# Nanobody changes against a UspA domain-containing protein

The target is a UspA domain-containing protein from unclassified Candidatus Micrarchaeota.

Target sequence: MDLLKKILVAVDGSPSSLRAAEMAIELASENKSELDVAAVALFPDDSNSMLVKECGAFNKLVNDVVAKAKRRRVKATPIILEGVAEEVLVKLVRKRKSELAVIGYWGSDAFSEIRRLALGNIHSALLREPDVPVLVVK

Starting nanobody, numbered sequentially: DVQLVESGGGVVQPGGSLRLSCVASGYDIFYSSSGWYRQAPGKEREKVAHIAGVPFTSYADSAKGRFTISRDESKNTVYLQMNSLRPEDTAAYYCRAWRFSRGEPYWGQGTLVTVSS

Predicted complex (target, then binder):
Amino acid sequence: MDLLKKILVAVDGSPSSLRAAEMAIELASENKSELDVAAVALFPDDSNSMLVKECGAFNKLVNDVVAKAKRRRVKATPIILEGVAEEVLVKLVRKRKSELAVIGYWGSDAFSEIRRLALGNIHSALLREPDVPVLVVK
Amino acid sequence: DVQLVESGGGVVQPGGSLRLSCVASGYDIFYSSSGWYRQAPGKEREKVAHIAGVPFTSYADSAKGRFTISRDESKNTVYLQMNSLRPEDTAAYYCRAWRFSRGEPYWGQGTLVTVSS
Repeated sequence: MDLLKKILVAVDGSPSSLRAAEMAIELASENKSELDVAAVALFPDDSNSMLVKECGAFNKLVNDVVAKAKRRRVKATPIILEGVAEEVLVKLVRKRKSELAVIGYWGSDAFSEIRRLALGNIHSALLREPDVPVLVVK
Repeated sequence: DVQLVESGGGVVQPGGSLRLSCVASGYDIFYSSSGWYRQAPGKEREKVAHIAGVPFTSYADSAKGRFTISRDESKNTVYLQMNSLRPEDTAAYYCRAWRFSRGEPYWGQGTLVTVSS
């Protein structure tokens, strides 16, 4: 009963991350879980115009997944953070008390700036967290 | 209501140190990025330091090696440790919070730093 109450999915716009989002929505729907939909970005030195563009892209990515979840009657929360993806995701899992983390296997070819989420170390960083199962979606 | 309150400014001699604090209320700084900016009289506001997630920081060239940005999530507070201060560091210092889900930055009212002999 307590398993899968809170699921986190990390998205970066890559095909595998979008498949991960679809699977996370399905699992949350079947188990009546809450879903956190997260994106992590590293922005260059900001100007107001640069920040607006990149914020819009991340908001669209995450909000599209949240909208799909809502159509499946899943309570979904959009979360957008800045930082080193693997380190931020580990802290986010702890902060949200996630019971499952769902991630894609390969990084993004869709958005060059979002590609920063698809670091080679994300899988190993999350797997070193002994209290959270990780589902890697190809 | 989001509020950022800076403190720790003052008058200091060249070579001295100050620690600025920015206490946030109305939101959890975990879900935000924060920064320190400064504006000297007659100049445009400029970035001094930025802190995001874990443990990503960046600094303006003029601050590197002398200033350290940090945050304490348990106190919902962002800090700027300023060492080896120079007269050209004289400015009003502003805390900035960036909440990506809101799309706009938030600013404090500023704290004045004066470096003079």

All structures and outcomes here are computed predictions of the interface, not measurements.

## Step 1: Ser33Tyr + Val54Glu + Pro55Asn

In the starting design, the first parent, Ser33 (CDR1) hydrogen-bonds to target Glu82, while Val54 and Pro55 (CDR2) rest against target Lys91 and Glu87. The predicted interface is far worse than the parent's. No reliable pose emerges, perhaps because a small hydrogen-bond donor and two nonpolar contacts are replaced together.

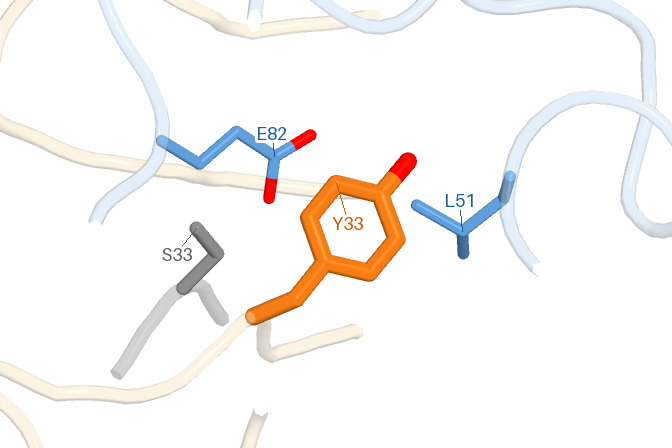
Ser33Tyr near target Leu51 and Glu82, with the old side chain gray, the new one orange and target residues blue. The close-ups each come from a single predicted structure, whose polar contacts are dashed; a bond that most other predictions lack is treated as absent in the text.

## Step 2: Phe30Ile + Phe56Ala + Trp98Leu

Binder Phe30 (CDR1) lies against the target helix at Lys91, Leu92 and Lys95. Phe56 (CDR2) meets target Leu42, and Trp98 (CDR3) meets target Leu51. The variant is predicted to bind far less avidly. Its placement is uncertain, and removing three aromatic rings plausibly costs too much buried surface.

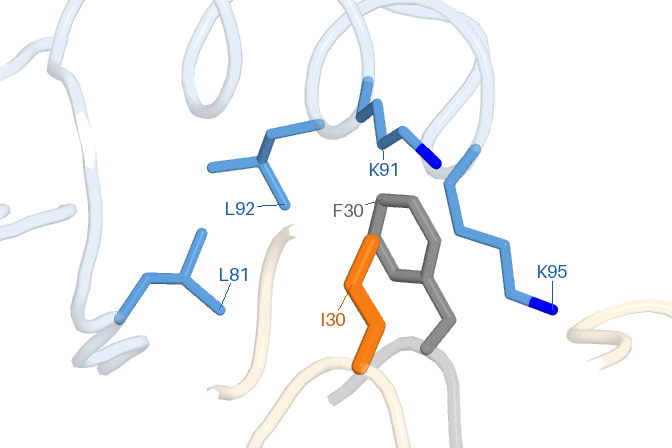
Phe30Ile beside target Lys91, Leu92 and Lys95.

## Step 3: Ala52Tyr + Arg96Tyr + Phe100Leu

Binder Ala52 (CDR2) touches target Glu82. In CDR3, Arg96 has no steady partner, while Phe100 covers target Phe43 and Ile80 through Glu82, its backbone hydrogen-bonding to Asn59. On this prediction, binding is about the same, and the parent stays. Leu100 keeps only target Ile80 and Glu82, but Tyr52 adds target Gly83 and Tyr96 reaches target Met50, so gains may offset losses.

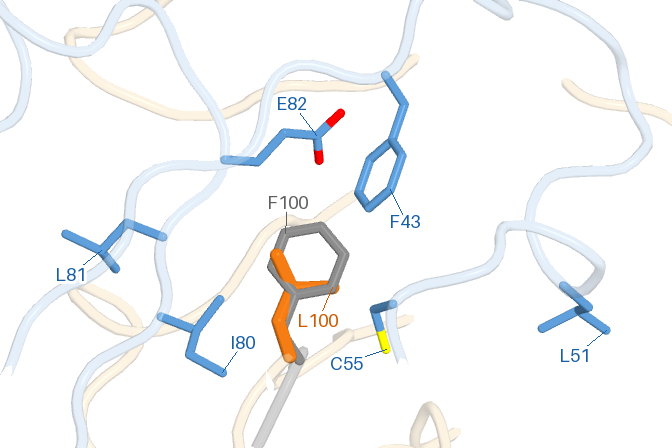
Phe100Leu near target Phe43, Ile80 and Glu82.

## Step 4: Phe30Tyr + Val54Pro + Pro55Leu

All three original binder residues face the target helix spanning Glu87 to Lys95. The changes are predicted to reduce affinity sharply. The model finds no dependable pose; moving proline one position could distort CDR2, though the added hydroxyl at binder position 30 may also matter.

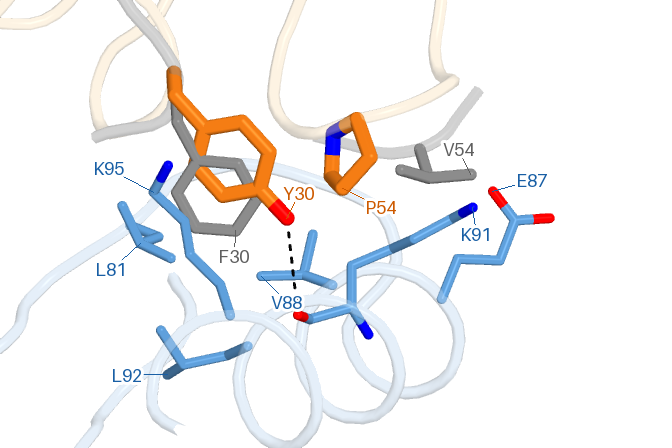
Phe30Tyr + Val54Pro beside target Val88, Lys91 and Leu92.

## Step 5: Tyr31Leu + Ser33Met + Phe56Leu

Binder Tyr31 (CDR1) lies across target Ile79, Leu81, Lys95 and Arg96, hydrogen-bonding to the last. Ser33 bonds to target Glu82, and Phe56 touches target Leu42. The computed interface is much poorer, with no trustworthy pose. Leucine and methionine cannot supply the two hydroxyl hydrogen bonds, a possible cause.

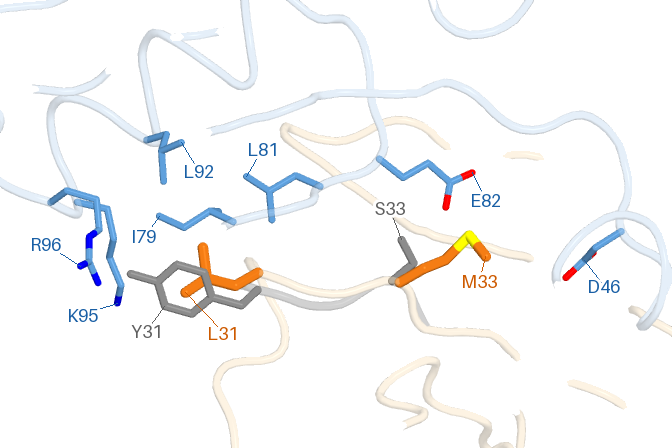
Tyr31Leu + Ser33Met overlaid on the parent's pose, near target Leu81, Glu82 and Arg96.

## Step 6: Ala52Pro + Arg96Ala + Phe100Arg

Binder Ala52 contacts target Glu82, binder Arg96 is free, and Phe100 covers the patch around target Phe43 and Ile80. This variant is expected to bind far less avidly. Its pose is unresolved. Arginine probably suits that greasy patch poorly, and proline may strain CDR2.

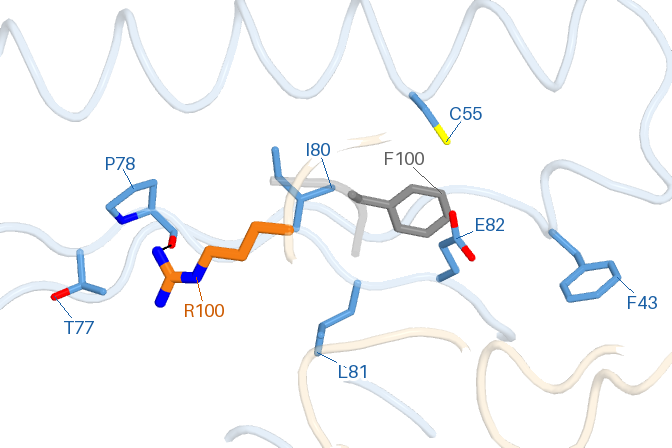
Phe100Arg near target Phe43, Ile80 and Leu81.

## Step 7: Trp98Phe + Phe100Pro + Gly103Met

In CDR3, Trp98 touches target Leu51, Phe100 covers target Phe43 and the Ile80 strand, and Gly103 has no lasting contact. Predicted binding is stronger, and this becomes the parent.

Pro100 keeps target Phe43, Ile80 and the backbone bond to Asn59. Phe98 shifts to target Cys55, and Met103 lies along the same helix at Cys55, Gly56 and Asn59. Methionine likely adds buried surface and proline may stiffen the loop, but their shares cannot be separated.

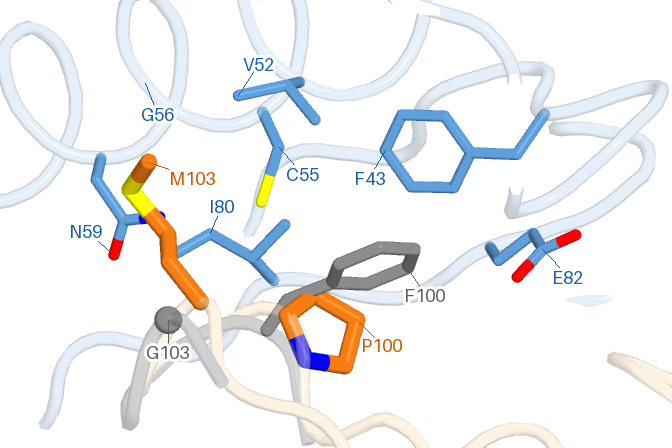
Phe100Pro + Gly103Met against target Phe43, Cys55, Asn59 and Ile80.

## Step 8: Tyr31Ala + Phe98Gln + Met103Leu

Binder Tyr31 spans target Ile79, Leu81 and Lys95 and bonds to target Arg96; Phe98 and Met103 share target Cys55. Affinity is predicted to fall steeply, and no convincing pose remains. Losing a ring at each of two separate patches is a plausible reason.

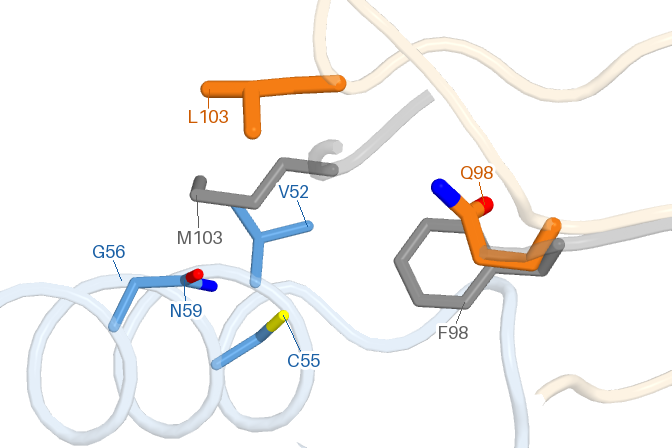
Met103Leu + Phe98Gln overlaid on the parent's pose, near target Cys55, Gly56 and Asn59.

## Step 9: Phe30Tyr + Tyr31Trp + Pro100Val

Binder Phe30 and Tyr31 cover the target's Lys95 helix and neighboring strand, while Pro100 sits on target Phe43 and Ile80. The modelled interface is far worse, and the binder has no well-defined position. Both CDR1 residues remain aromatic, so exact shape or the CDR3 proline may matter.

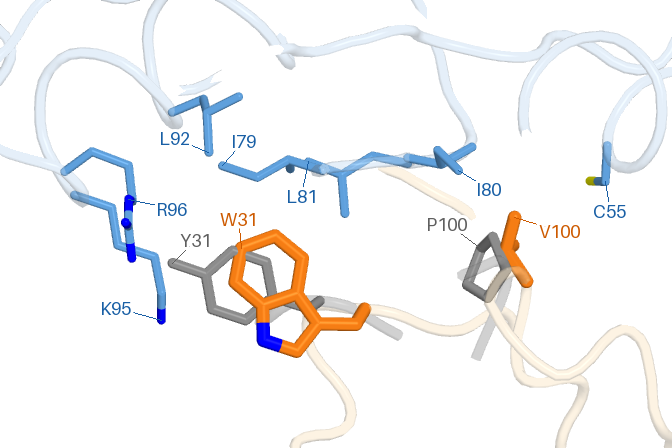
Tyr31Trp + Pro100Val near target Ile80, Leu81 and Arg96.

## Step 10: Pro55Val + Phe56Arg + Ser101Thr

Binder Pro55 rests on target Glu87, Phe56 now only grazes target Glu82, and Ser101 (CDR3) brushes target Asn59 and Ile80. The variant is predicted to bind more avidly, and it becomes the parent.

Val55 keeps target Glu87, Arg56 skims target Asp45, and Thr101 adds faint contacts with target Pro78 and Ile79. A positive charge may suit the acidic surroundings, but such light contacts explain little.

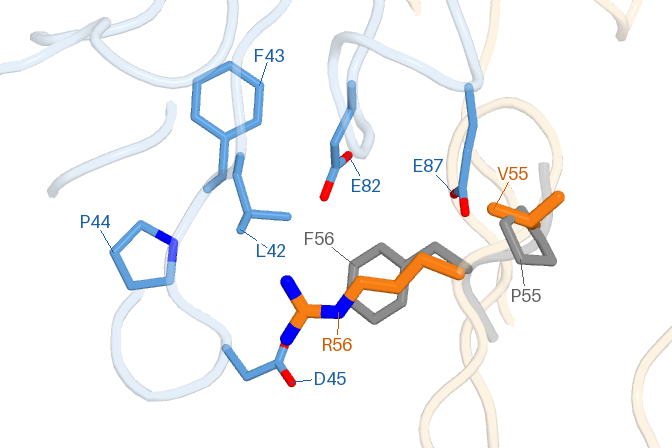
Phe56Arg + Pro55Val near target Asp45, Glu82 and Glu87.

## Step 11: Tyr31Met + Ser33Tyr + Val55Gln

Binder Tyr31 and Ser33 hydrogen-bond to target Arg96 and Glu82, respectively, and Val55 touches target Glu87. On this prediction, binding is much weaker.

Met31 retains most of the packing without the hydrogen bond, Tyr33 meets target Leu51 instead of Glu82, and Gln55 disengages. Binder His50 also loses its bond to target Glu82. New packing elsewhere apparently cannot replace these polar links.

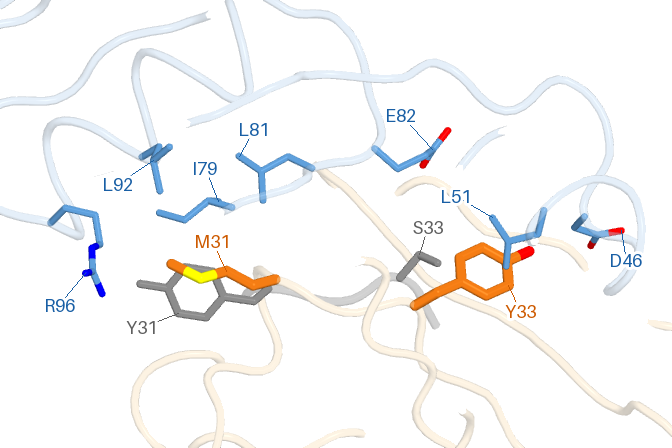
Tyr31Met + Ser33Tyr near target Leu51, Leu81, Glu82 and Arg96.

## Step 12: Phe30Asp + Gly53Asn + Arg96Lys

Binder Phe30 covers target Lys91, Leu92 and Lys95, Gly53 (CDR2) bonds backbone to backbone with target Glu82, and binder Arg96 is unpaired. The changes are predicted to reduce affinity.

Asp30 forms a salt bridge with target Lys95 but abandons Lys91 and Leu92. Asn53 keeps the backbone bond, and Lys96 stays free. Binder Arg56 pairs with target Glu87, while binder Arg71 comes near the like-charged target Lys91. The new salt bridges seem not to repay the lost packing and added repulsion.

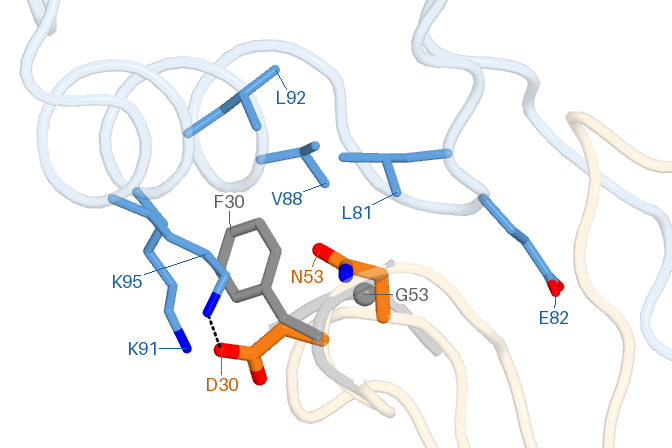
Phe30Asp + Gly53Asn near target Glu82, Leu92 and Lys95.

## Step 13: Phe30Glu + Val54Thr + Val55Asp

Binder Phe30, Val54 and Val55 line the target helix from Glu87 to Lys95, with Val54 on target Val88 and Lys91. The predicted interface is far poorer, and no pose is credible. Three nonpolar contacts turn polar, and Asp55 could repel target Glu87.

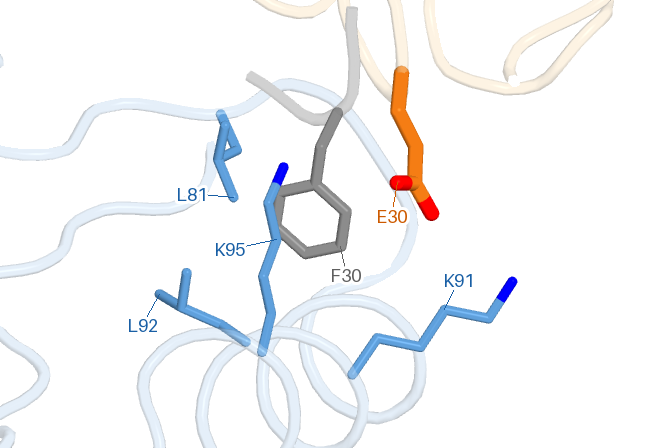
Phe30Glu beside target Lys91, Leu92 and Lys95.

## Step 14: Arg56Phe + Ser58Asn + Met103Gly

Binder Arg56 grazes target Asp45, Ser58 (CDR2) has no steady partner, and Met103 lies on target Cys55, Gly56 and Asn59. The variant is expected to bind less avidly. Phe56 finds target Phe43 and Asn58 brushes target Asp46, but Gly103 gives up the helix contacts, probably the main cost.

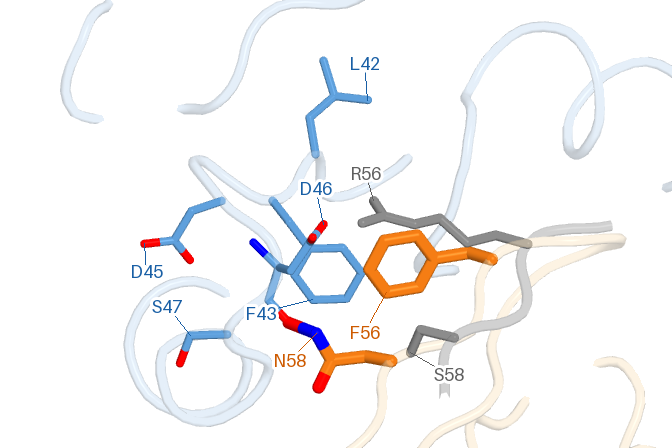
Arg56Phe + Ser58Asn near target Phe43, Asp45 and Asp46.

## Step 15: Phe30Trp + Tyr31His + Ser33Thr

These CDR1 residues hold the target's Lys95 helix, Leu81 and Glu82. Predicted binding is far weaker, with the pose left undetermined. The changes are chemically conservative, which suggests that this loop needs a precise fit.

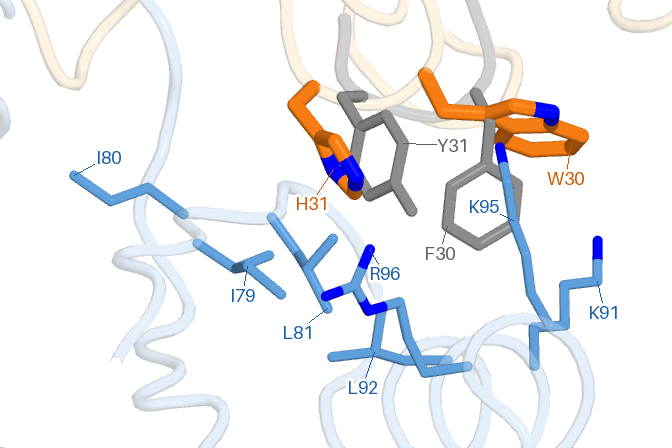
Tyr31His + Phe30Trp near target Leu81, Leu92, Lys95 and Arg96.

## Step 16: Tyr31Asp + Ser33Asp + Ser58Asp

Binder Tyr31 covers target Ile79 and Leu81, Ser33 bonds to target Glu82, and Ser58 is free. Computed affinity drops greatly, and the binder finds no clear placement. Asp31 would put charge on nonpolar surface, while Asp33 and Asp58 would likely face acidic target residues.

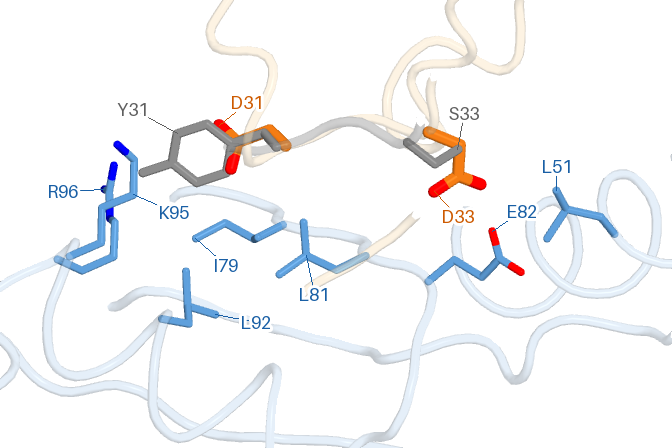
Tyr31Asp + Ser33Asp near target Leu81, Glu82 and Arg96.

## Step 17: Ala52Ile + Arg56Asn + Phe98Leu

Binder Ala52 touches target Glu82, Arg56 skims target Asp45, and Phe98 sits on target Cys55. The modelled interface is much worse.

Ile52 still meets target Glu82, but binder His50 loses its hydrogen bond there. Asn56 grazes target Gly83 and Val84, and Leu98 moves to target Leu51. Since tyrosine was tolerated at binder position 52, branching seems a likelier problem than size, though either companion change could be responsible.

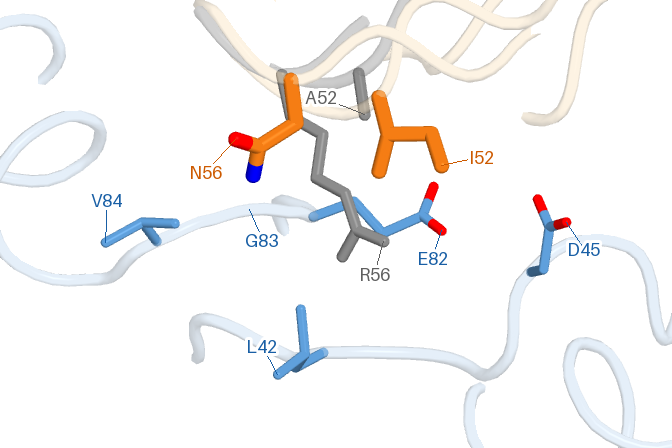
Arg56Asn + Ala52Ile near target Glu82, Gly83 and Val84.

## Step 18: Ser34Asn + Ser58Asn + Arg102Glu

Binder Ser34 (CDR1), Ser58 and Arg102 (CDR3) all lack steady target contacts. The variant is expected to bind more avidly, and all three changes are kept.

Asn58 packs against and hydrogen-bonds to target Asp45, while Asn34 and Glu102 remain unpaired. Binder Lys47 gains packing on target Asp45, and Thr101 on target Pro78. The amide plausibly helps, but it formed no such bond in step 14, so its value may depend on context.

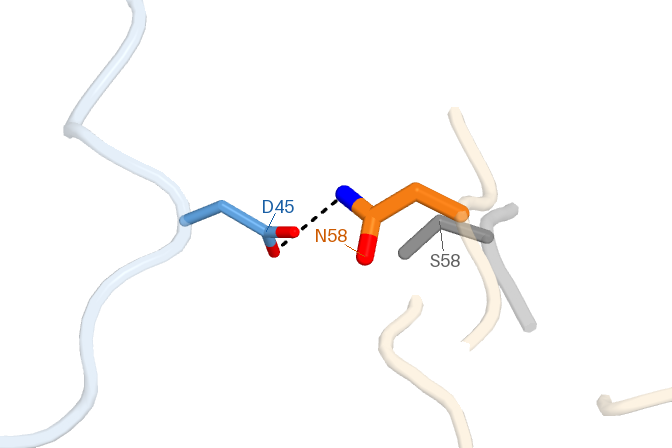
Ser58Asn beside target Asp45.

## The resulting design

The best design carries the changes from steps 7, 10 and 18. It is predicted to bind far better than the start, with a confidently modelled interface.

Final sequence: DVQLVESGGGVVQPGGSLRLSCVASGYDIFYSSNGWYRQAPGKEREKVAHIAGVVRTNYADSAKGRFTISRDESKNTVYLQMNSLRPEDTAAYYCRAFRPTEMEPYWGQGTLVTVSS

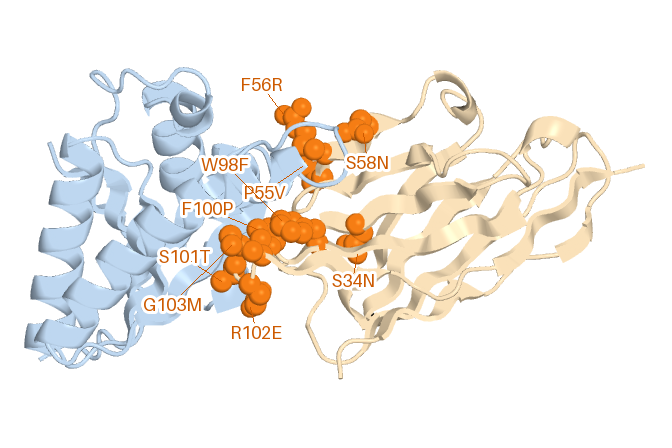
The final complex, with target pale blue, binder pale orange and side chains that differ from the start as orange spheres.

## What this target wants

The predictions favor keeping binder Phe30 and Val54 against the target's Lys91 helix, Tyr31 between the Leu81 strand and target Arg96, and Asp28 paired with target Lys95. Target Glu82 takes hydrogen bonds from binder Ser33, His50 and the Gly53 backbone, with Ala52 alongside.

In CDR3, they favor nonpolar side chains: Phe98 and Met103 on target Cys55, and Pro100 on target Phe43 and Ile80, next to Thr101, which bonds to the target's Ile80 backbone. Target Asp45 suits positive or hydrogen-donating partners, here framework Lys47 and Asn58.

They disfavor replacing binder Phe30, Tyr31, Ser33 or Val54, removing the ring at 98, and placing acids near target Asp45, Glu82 or Glu87. Because every step combines changes, these preferences for individual positions remain inferences.